# A helical minibinder on the strands of bacterial single-stranded DNA-binding protein

The surface this binder covers is a set of β-strands and adjoining loop residues on bacterial single-stranded DNA-binding protein. Nonpolar side chains lie there alongside charged ones, and the 68-residue minibinder meets them with two helices.

Target sequence: MARDLNKVMIIGRLGVDPELRYTASDAPVATFRVAASRQWRDQNGDLHDETEWFNVVAWNRLAEICHQYLSRGARVYIEGRLQTRTWEDAQSGQTRSRVEVIVQDMILLDQRPSRSDEPSRGPRREPPPDIGDDDIPF

Starting binder sequence: SPDARVVGHVRRHFQELGEIGREMPRGEAARLIREGRRSIDDFAQALPAEFRPALEQIFRDMVARIAQ

All structures and outcomes here are computed predictions, not measurements, and real binding may differ.

The target's strands present nonpolar Met9, Ile11, Ile107, Leu108 and Leu109, aromatic Tyr77, acidic Glu79 and Asp105, and basic Arg75. Its Arg3, Leu5 and Lys7 lie in loop structure.

On the starting binder's first helix, Arg5 and Val6 rest against target Ile107, with Val6 also meeting Tyr77. Binder His9 lies against target Tyr77 and Asp105 and hydrogen-bonds to Glu79 and Asp105. Farther along, binder His13 covers target Lys7 and Met9, Glu16 forms a salt bridge with Lys7, and Ile20 touches Leu5. On the second helix, binder Phe43 sits against target Met9, Ile11 and Tyr77, with Ala46 also on Ile11.

Changes always refer to the binder. Each variant is made from, and compared with, the running best, which at first is the starting design.

## Both helices over the strands

The first variant combines p.Pro2Val, at the start of the first helix, with p.Ala46Trp, in the second, and is predicted to bind far more weakly. Beforehand, Pro2 grazes target Ile107, Leu108 and Leu109, while Ala46 fits against Ile11 and hydrogen-bonds through its backbone to Arg75. The variant cannot be placed reliably on the target, so its contacts are unknown. Tryptophan may be too bulky for so close an approach, but the pair does not reveal which change is responsible.

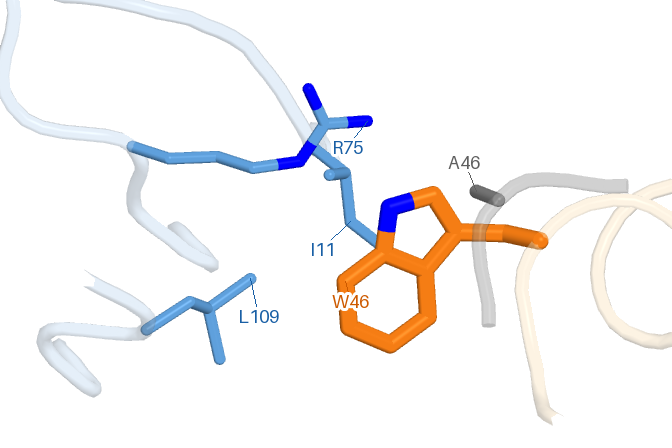
The p.Ala46Trp change, with the old side chain in gray, the new one in orange, and target Ile11, Arg75 and Leu109 in blue. These views use one predicted model apiece and draw its polar contacts as dashes; the text goes by what most predictions agree on, which may be fewer bonds.

With p.Val10Leu, in the first helix, predicted binding is reduced. Valine only brushes target Met9, and the longer leucine brushes Tyr77 as well without settling against either. These faint contacts do not explain the loss.

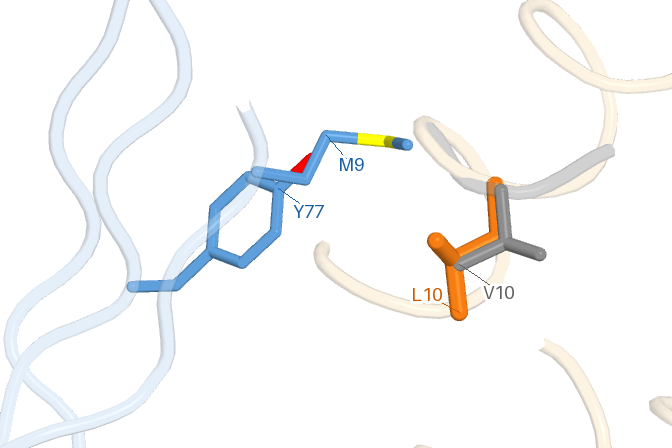
The p.Val10Leu change beside target Met9 and Tyr77.

Earlier in that helix, p.Arg5Leu leaves predicted binding essentially unchanged, and it is not kept. Arginine lies against target Ile107, whereas leucine hardly reaches it. Arginine has a long hydrocarbon stem beneath its charge, so a wholly nonpolar replacement need not cover a nonpolar neighbor any better.

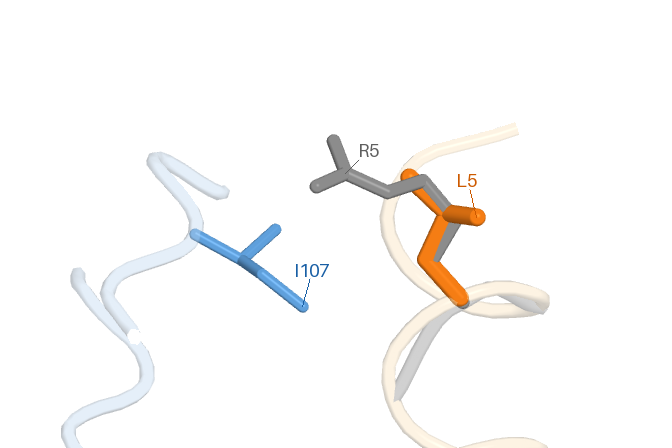
The p.Arg5Leu change next to target Ile107.

A variant carrying p.Arg5Glu and p.His9Phe, a turn apart, is predicted to bind worse. Glu5 retains only a glancing contact with target Ile107. Phe9 lies against target Tyr77, Asp105 and Ile107, but cannot make histidine's hydrogen bonds to Glu79 and Asp105. Covering acidic groups without offering a polar partner may be costly, although the added negative charge at binder position 5 could also contribute.

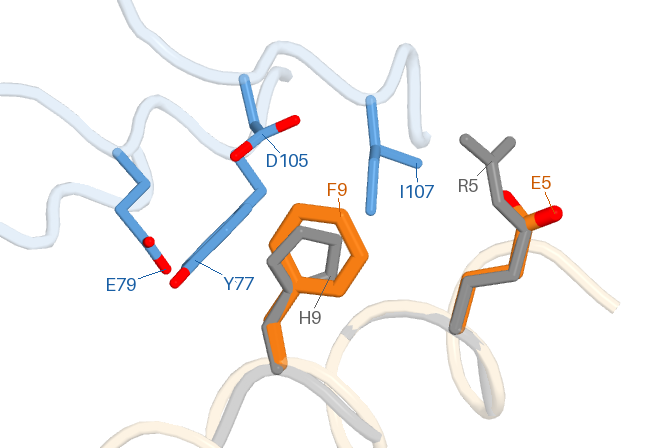
The p.His9Phe and p.Arg5Glu changes with target Tyr77, Glu79, Asp105 and Ile107.

Pairing p.His13Gln in the first helix with p.Leu47Tyr in the loop after the second is strongly disfavored by the calculation. In the running best, His13 rests on target Lys7 and Met9, and Leu47 skims Ile11. The variant has no dependable bound arrangement, so the effect of losing the histidine ring cannot be separated from that of enlarging the loop residue.

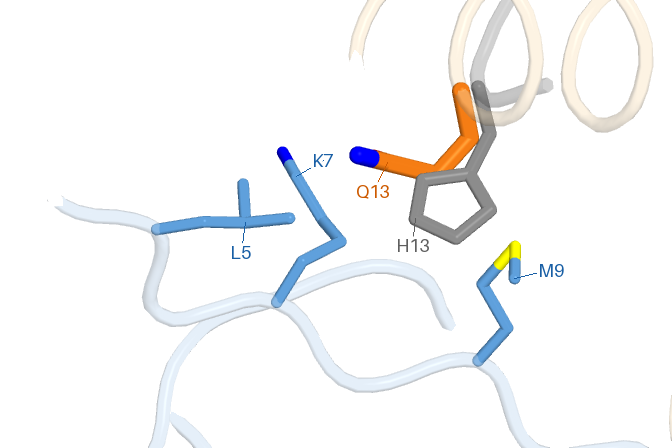
The p.His13Gln change near target Leu5, Lys7 and Met9.

On the second helix, p.Phe43Tyr is predicted to destabilize the complex. Phenylalanine contacts target Met9, Ile11 and Tyr77, while tyrosine keeps Met9 and Ile11 but loses Tyr77. The only chemical addition is a hydroxyl, which may be hard to accommodate on this largely nonpolar patch. The starting design remains the running best.

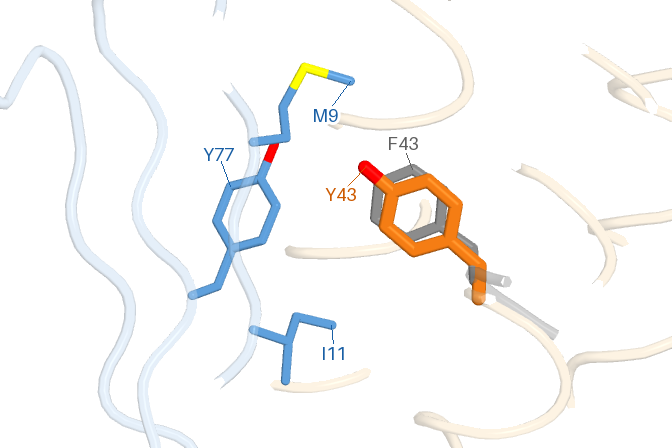
The p.Phe43Tyr change with target Met9, Ile11 and Tyr77.

## The two ends of the first helix

The p.Ile20Met variant is predicted to bind more tightly. Both side chains sit against target Leu5, so the gain comes with no new partner. Unbranched, flexible methionine may adapt to this loop residue better than isoleucine does, though the contacts alone do not establish that. Met20 is carried forward.

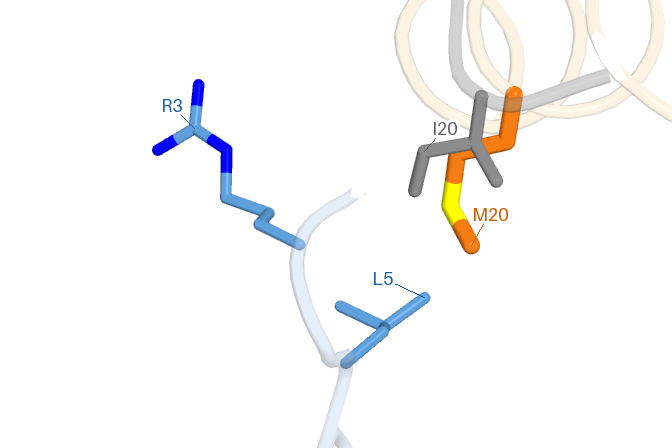
The p.Ile20Met change beside target Arg3 and Leu5.

At the opposite end of the helix, p.Asp3Tyr improves predicted binding. Aspartate scarcely reaches target Leu109, whereas tyrosine lies against it and hydrogen-bonds to Arg75. A ring tipped with a hydroxyl seems well suited to a spot where nonpolar and charged groups are neighbors. Binder Val6 loses its contact with target Ile107, apparently an affordable cost. The running best now carries Tyr3 and Met20.

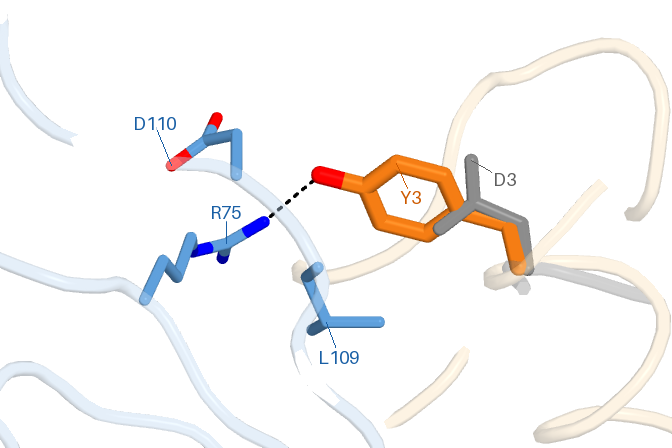
The p.Asp3Tyr change with target Arg75, Leu109 and Asp110.

## The nonpolar patch and the acidic pair

Back on the second helix, p.Phe43Ile is predicted to bind more weakly. In the current running best, Phe43 rests on target Met9 and Ile11, but isoleucine makes no lasting contact with the target. Being hydrophobic appears insufficient here, probably because the shorter, branched side chain cannot span the gap.

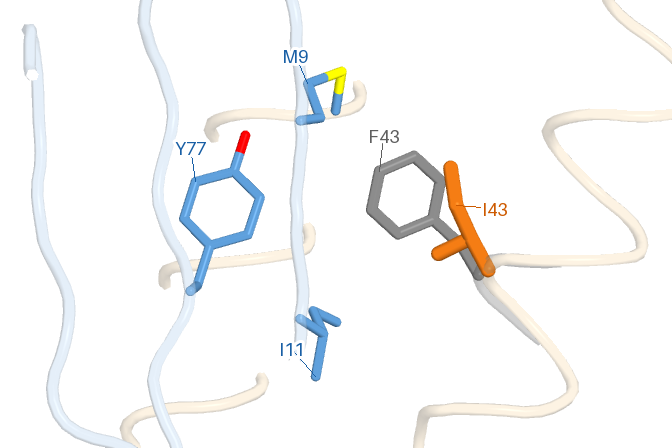
The p.Phe43Ile change with target Met9, Ile11 and Tyr77.

Together, p.His9Arg and p.Gly18Ala, both in the first helix, are predicted to stabilize the complex. By this stage His9 touches target Tyr77 and Asp105 without its original hydrogen bonds. Arg9 keeps those neighbors, extends to Ile107 and forms a salt bridge with Asp105. Nearby, binder Val6 regains target Ile107, and binder Arg12 gains salt bridges to Glu79 and Asp105.

Positive charge facing the acidic pair is a plausible reason for the gain. However, although position 18 has no persistent target contact before or after, alanine generally supports a helix better than glycine, so neither change can take sole credit. Both join Tyr3 and Met20 in the running best.

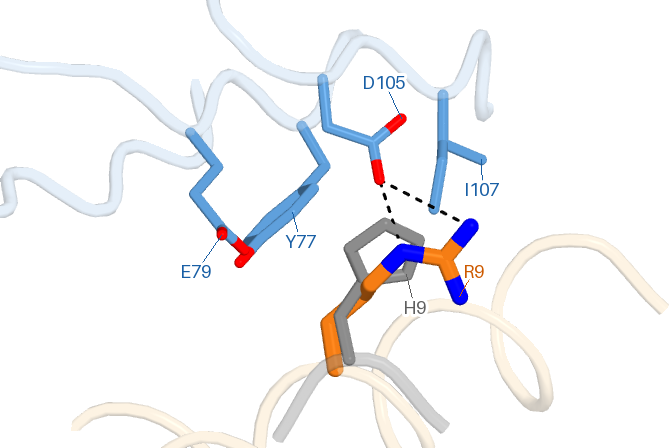
The p.His9Arg change among target Tyr77, Glu79, Asp105 and Ile107.

In this background, p.Phe43Met greatly reduces predicted binding. Methionine keeps the contact with target Met9 but lets go of Ile11, and binder His13 loses the hydrogen bond it makes to target Lys7 in the running best. A flexible chain may be a poor substitute for a broad, rigid ring, with effects that extend to the other helix.

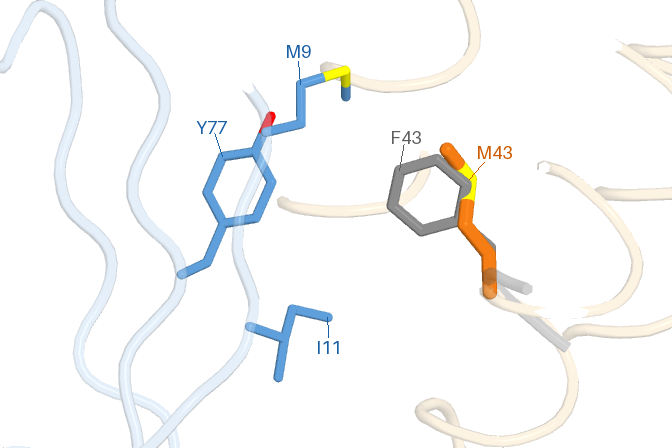
The p.Phe43Met change near target Met9, Ile11 and Tyr77.

The change p.Phe43Tyr, now made on the updated running best, is disfavored by the calculation. This time tyrosine holds target Ile11 and loses Met9, and the hydrogen bond from binder His13 to target Lys7 disappears. An aromatic ring alone therefore seems insufficient, perhaps because the hydroxyl shifts how it sits.

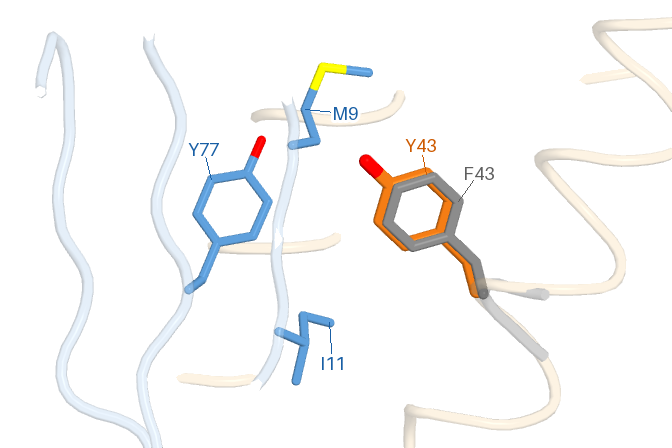
The p.Phe43Tyr change beside target Met9, Ile11 and Tyr77.

Combining p.Arg12His on the first helix with p.Phe43His on the second gives a variant predicted to bind far worse. His12 gives up arginine's salt bridges to target Glu79 and Asp105 and merely grazes Lys7. His43, smaller and more polar than phenylalanine, retains target Met9 without Ile11.

Other contacts shift too. Binder Arg9 gains a salt bridge to target Glu79, but leaves Ile107 and approaches the like charge of Lys7. Binder Pro2 loses its hold on target Leu109, and His13 its hydrogen bond to Lys7. Charge pairing and nonpolar packing both seem to suffer, and the cost cannot be divided between the changes.

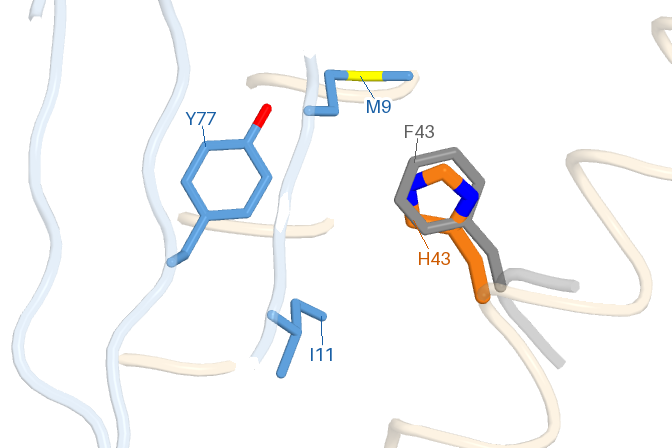
The p.Phe43His change with target Met9, Ile11 and Tyr77.

## Along the face of the first helix

Predicted binding stays about the same with p.Arg5Lys, which is not carried forward. Lysine preserves the charge but only skims target Ile107, where arginine lies against it. Since leucine behaves similarly, this particular contact probably contributes little.

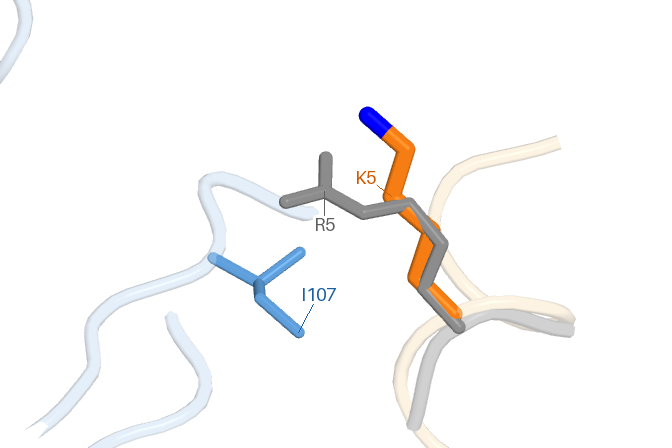
The p.Arg5Lys change next to target Ile107.

The variant with p.Arg9Lys and p.His13Asp is predicted to bind more weakly. Lys9 preserves arginine's contacts with target Tyr77, Asp105 and Ile107, including the salt bridge. Asp13 stays against target Lys7 and Met9 and replaces the hydrogen bond to Lys7 with a salt bridge, but also brings its negative charge close to Glu79. Binder Phe43 picks up target Tyr77, while binder Arg12 loses its bridges to Glu79 and Asp105. Neither change is isolated, but the result suggests that a new salt bridge can be outweighed by disturbing the charges around it.

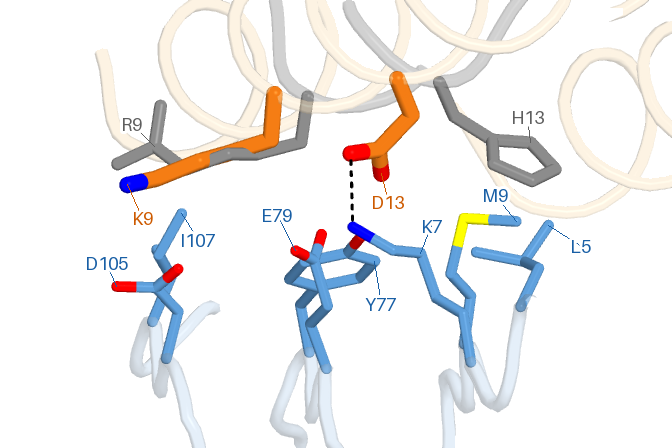
The p.Arg9Lys and p.His13Asp changes with target Leu5, Lys7, Met9, Tyr77, Glu79, Asp105 and Ile107.

On its own, p.Pro2Val is predicted to destabilize the complex severely. Pro2 now rests on target Leu109, whereas valine makes only fleeting contact with Ile107, Leu108 and Leu109. Binder Leu47 gains a contact with target Ile11, which does not compensate. The contacts hardly account for so large a loss, and proline's rigid ring may also help shape the start of the helix. Although the background differs, this cautions against blaming tryptophan alone for the earlier result with p.Pro2Val and p.Ala46Trp.

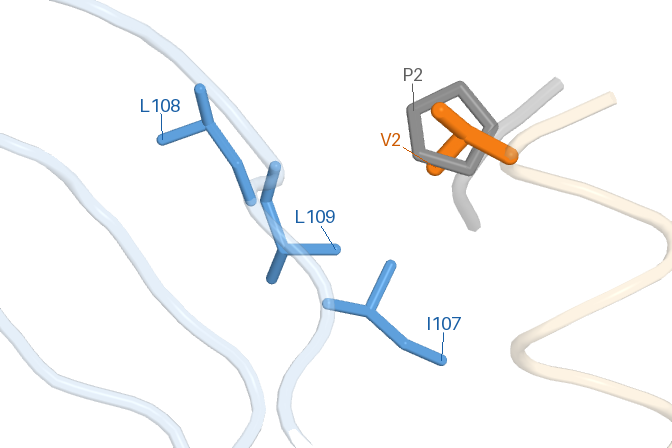
The p.Pro2Val change beside target Ile107, Leu108 and Leu109.

## The second helix and the center of the site

Early in the second helix, p.Gly27Asp makes no appreciable difference to predicted binding and is not kept. Neither residue is in sustained contact with the target. Binder Arg12 loses its salt bridge to target Asp105 while retaining Glu79, which suggests that not every link in this charged network is essential.

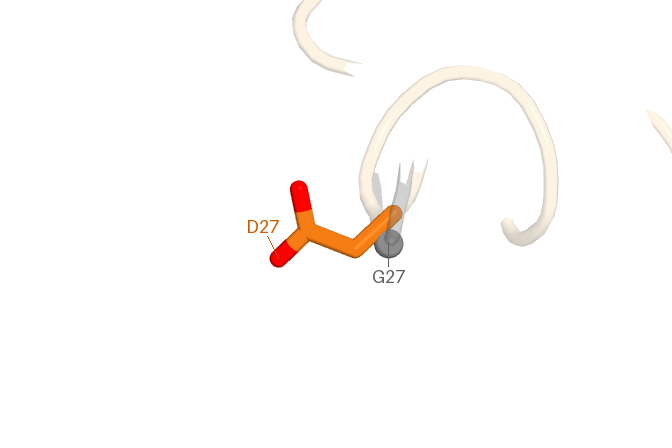
The p.Gly27Asp change, with no target residue close enough to be drawn.

A variant joining p.Arg9Tyr with p.Phe43Arg is heavily disfavored by the calculation. Tyr9 keeps target Tyr77, Asp105 and Ile107 and adds Glu79, but offers Asp105 a hydrogen bond in place of a salt bridge. Arg43 touches target Met9 and loses Ile11, and binder Val6 parts from Ile107. Removing a charge from the acidic pair and placing one on the nonpolar patch could each be costly, and their shares are unknown.

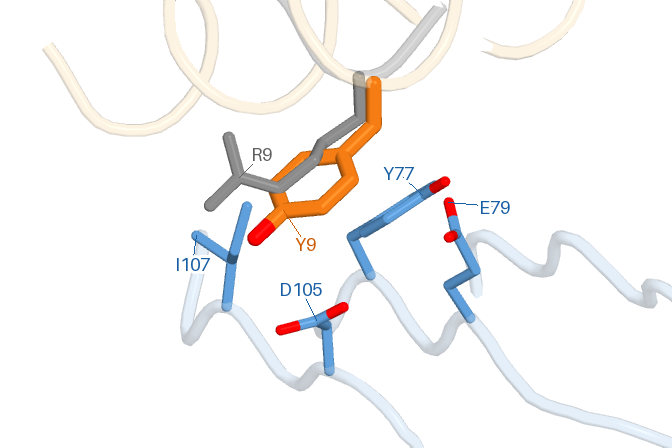
The p.Arg9Tyr change among target Tyr77, Glu79, Asp105 and Ile107.

## The whole interface

The overall best design carries p.Asp3Tyr, p.His9Arg, p.Gly18Ala and p.Ile20Met. It is predicted to bind far more tightly than the starting design, and its interface is modelled with confidence.

Final binder sequence: SPYARVVGRVRRHFQELAEMGREMPRGEAARLIREGRRSIDDFAQALPAEFRPALEQIFRDMVARIAQ

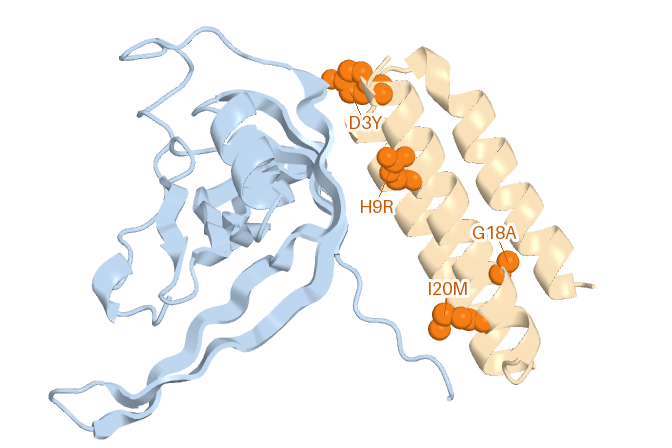
The final complex, with the target in pale blue, the binder in pale orange, and side chains that differ from the start as orange spheres.

Over target Met9 and Ile11, the predictions favor phenylalanine at binder position 43. Tyrosine, isoleucine and methionine are each disfavored, as are the paired variants containing histidine or arginine. Beside it, the small binder Ala46 meets target Ile11 and hydrogen-bonds through its backbone to Arg75, although its role is never tested alone.

At the ends of the first helix, the predictions favor binder Pro2 and Tyr3 against target Leu109, with the tyrosine also reaching Arg75, and flexible Met20 against target Leu5. Between them, binder Val6 covers target Tyr77 and Ile107, position 5 tolerates leucine or lysine, and position 10 fares better with valine than leucine.

Across the charged region, the favored design sets binder Arg9 and Arg12 against the acidic pair of target Glu79 and Asp105, with Ala18 possibly steadying the helix. Binder His13 and Glu16 supply polar and acidic partners for target Lys7. The evidence here comes mostly from paired changes, but it argues against leaving the acidic pair without positive partners or bringing a negative charge near Glu79. The clearest things to avoid in these predictions are replacing binder Pro2 and replacing binder Phe43.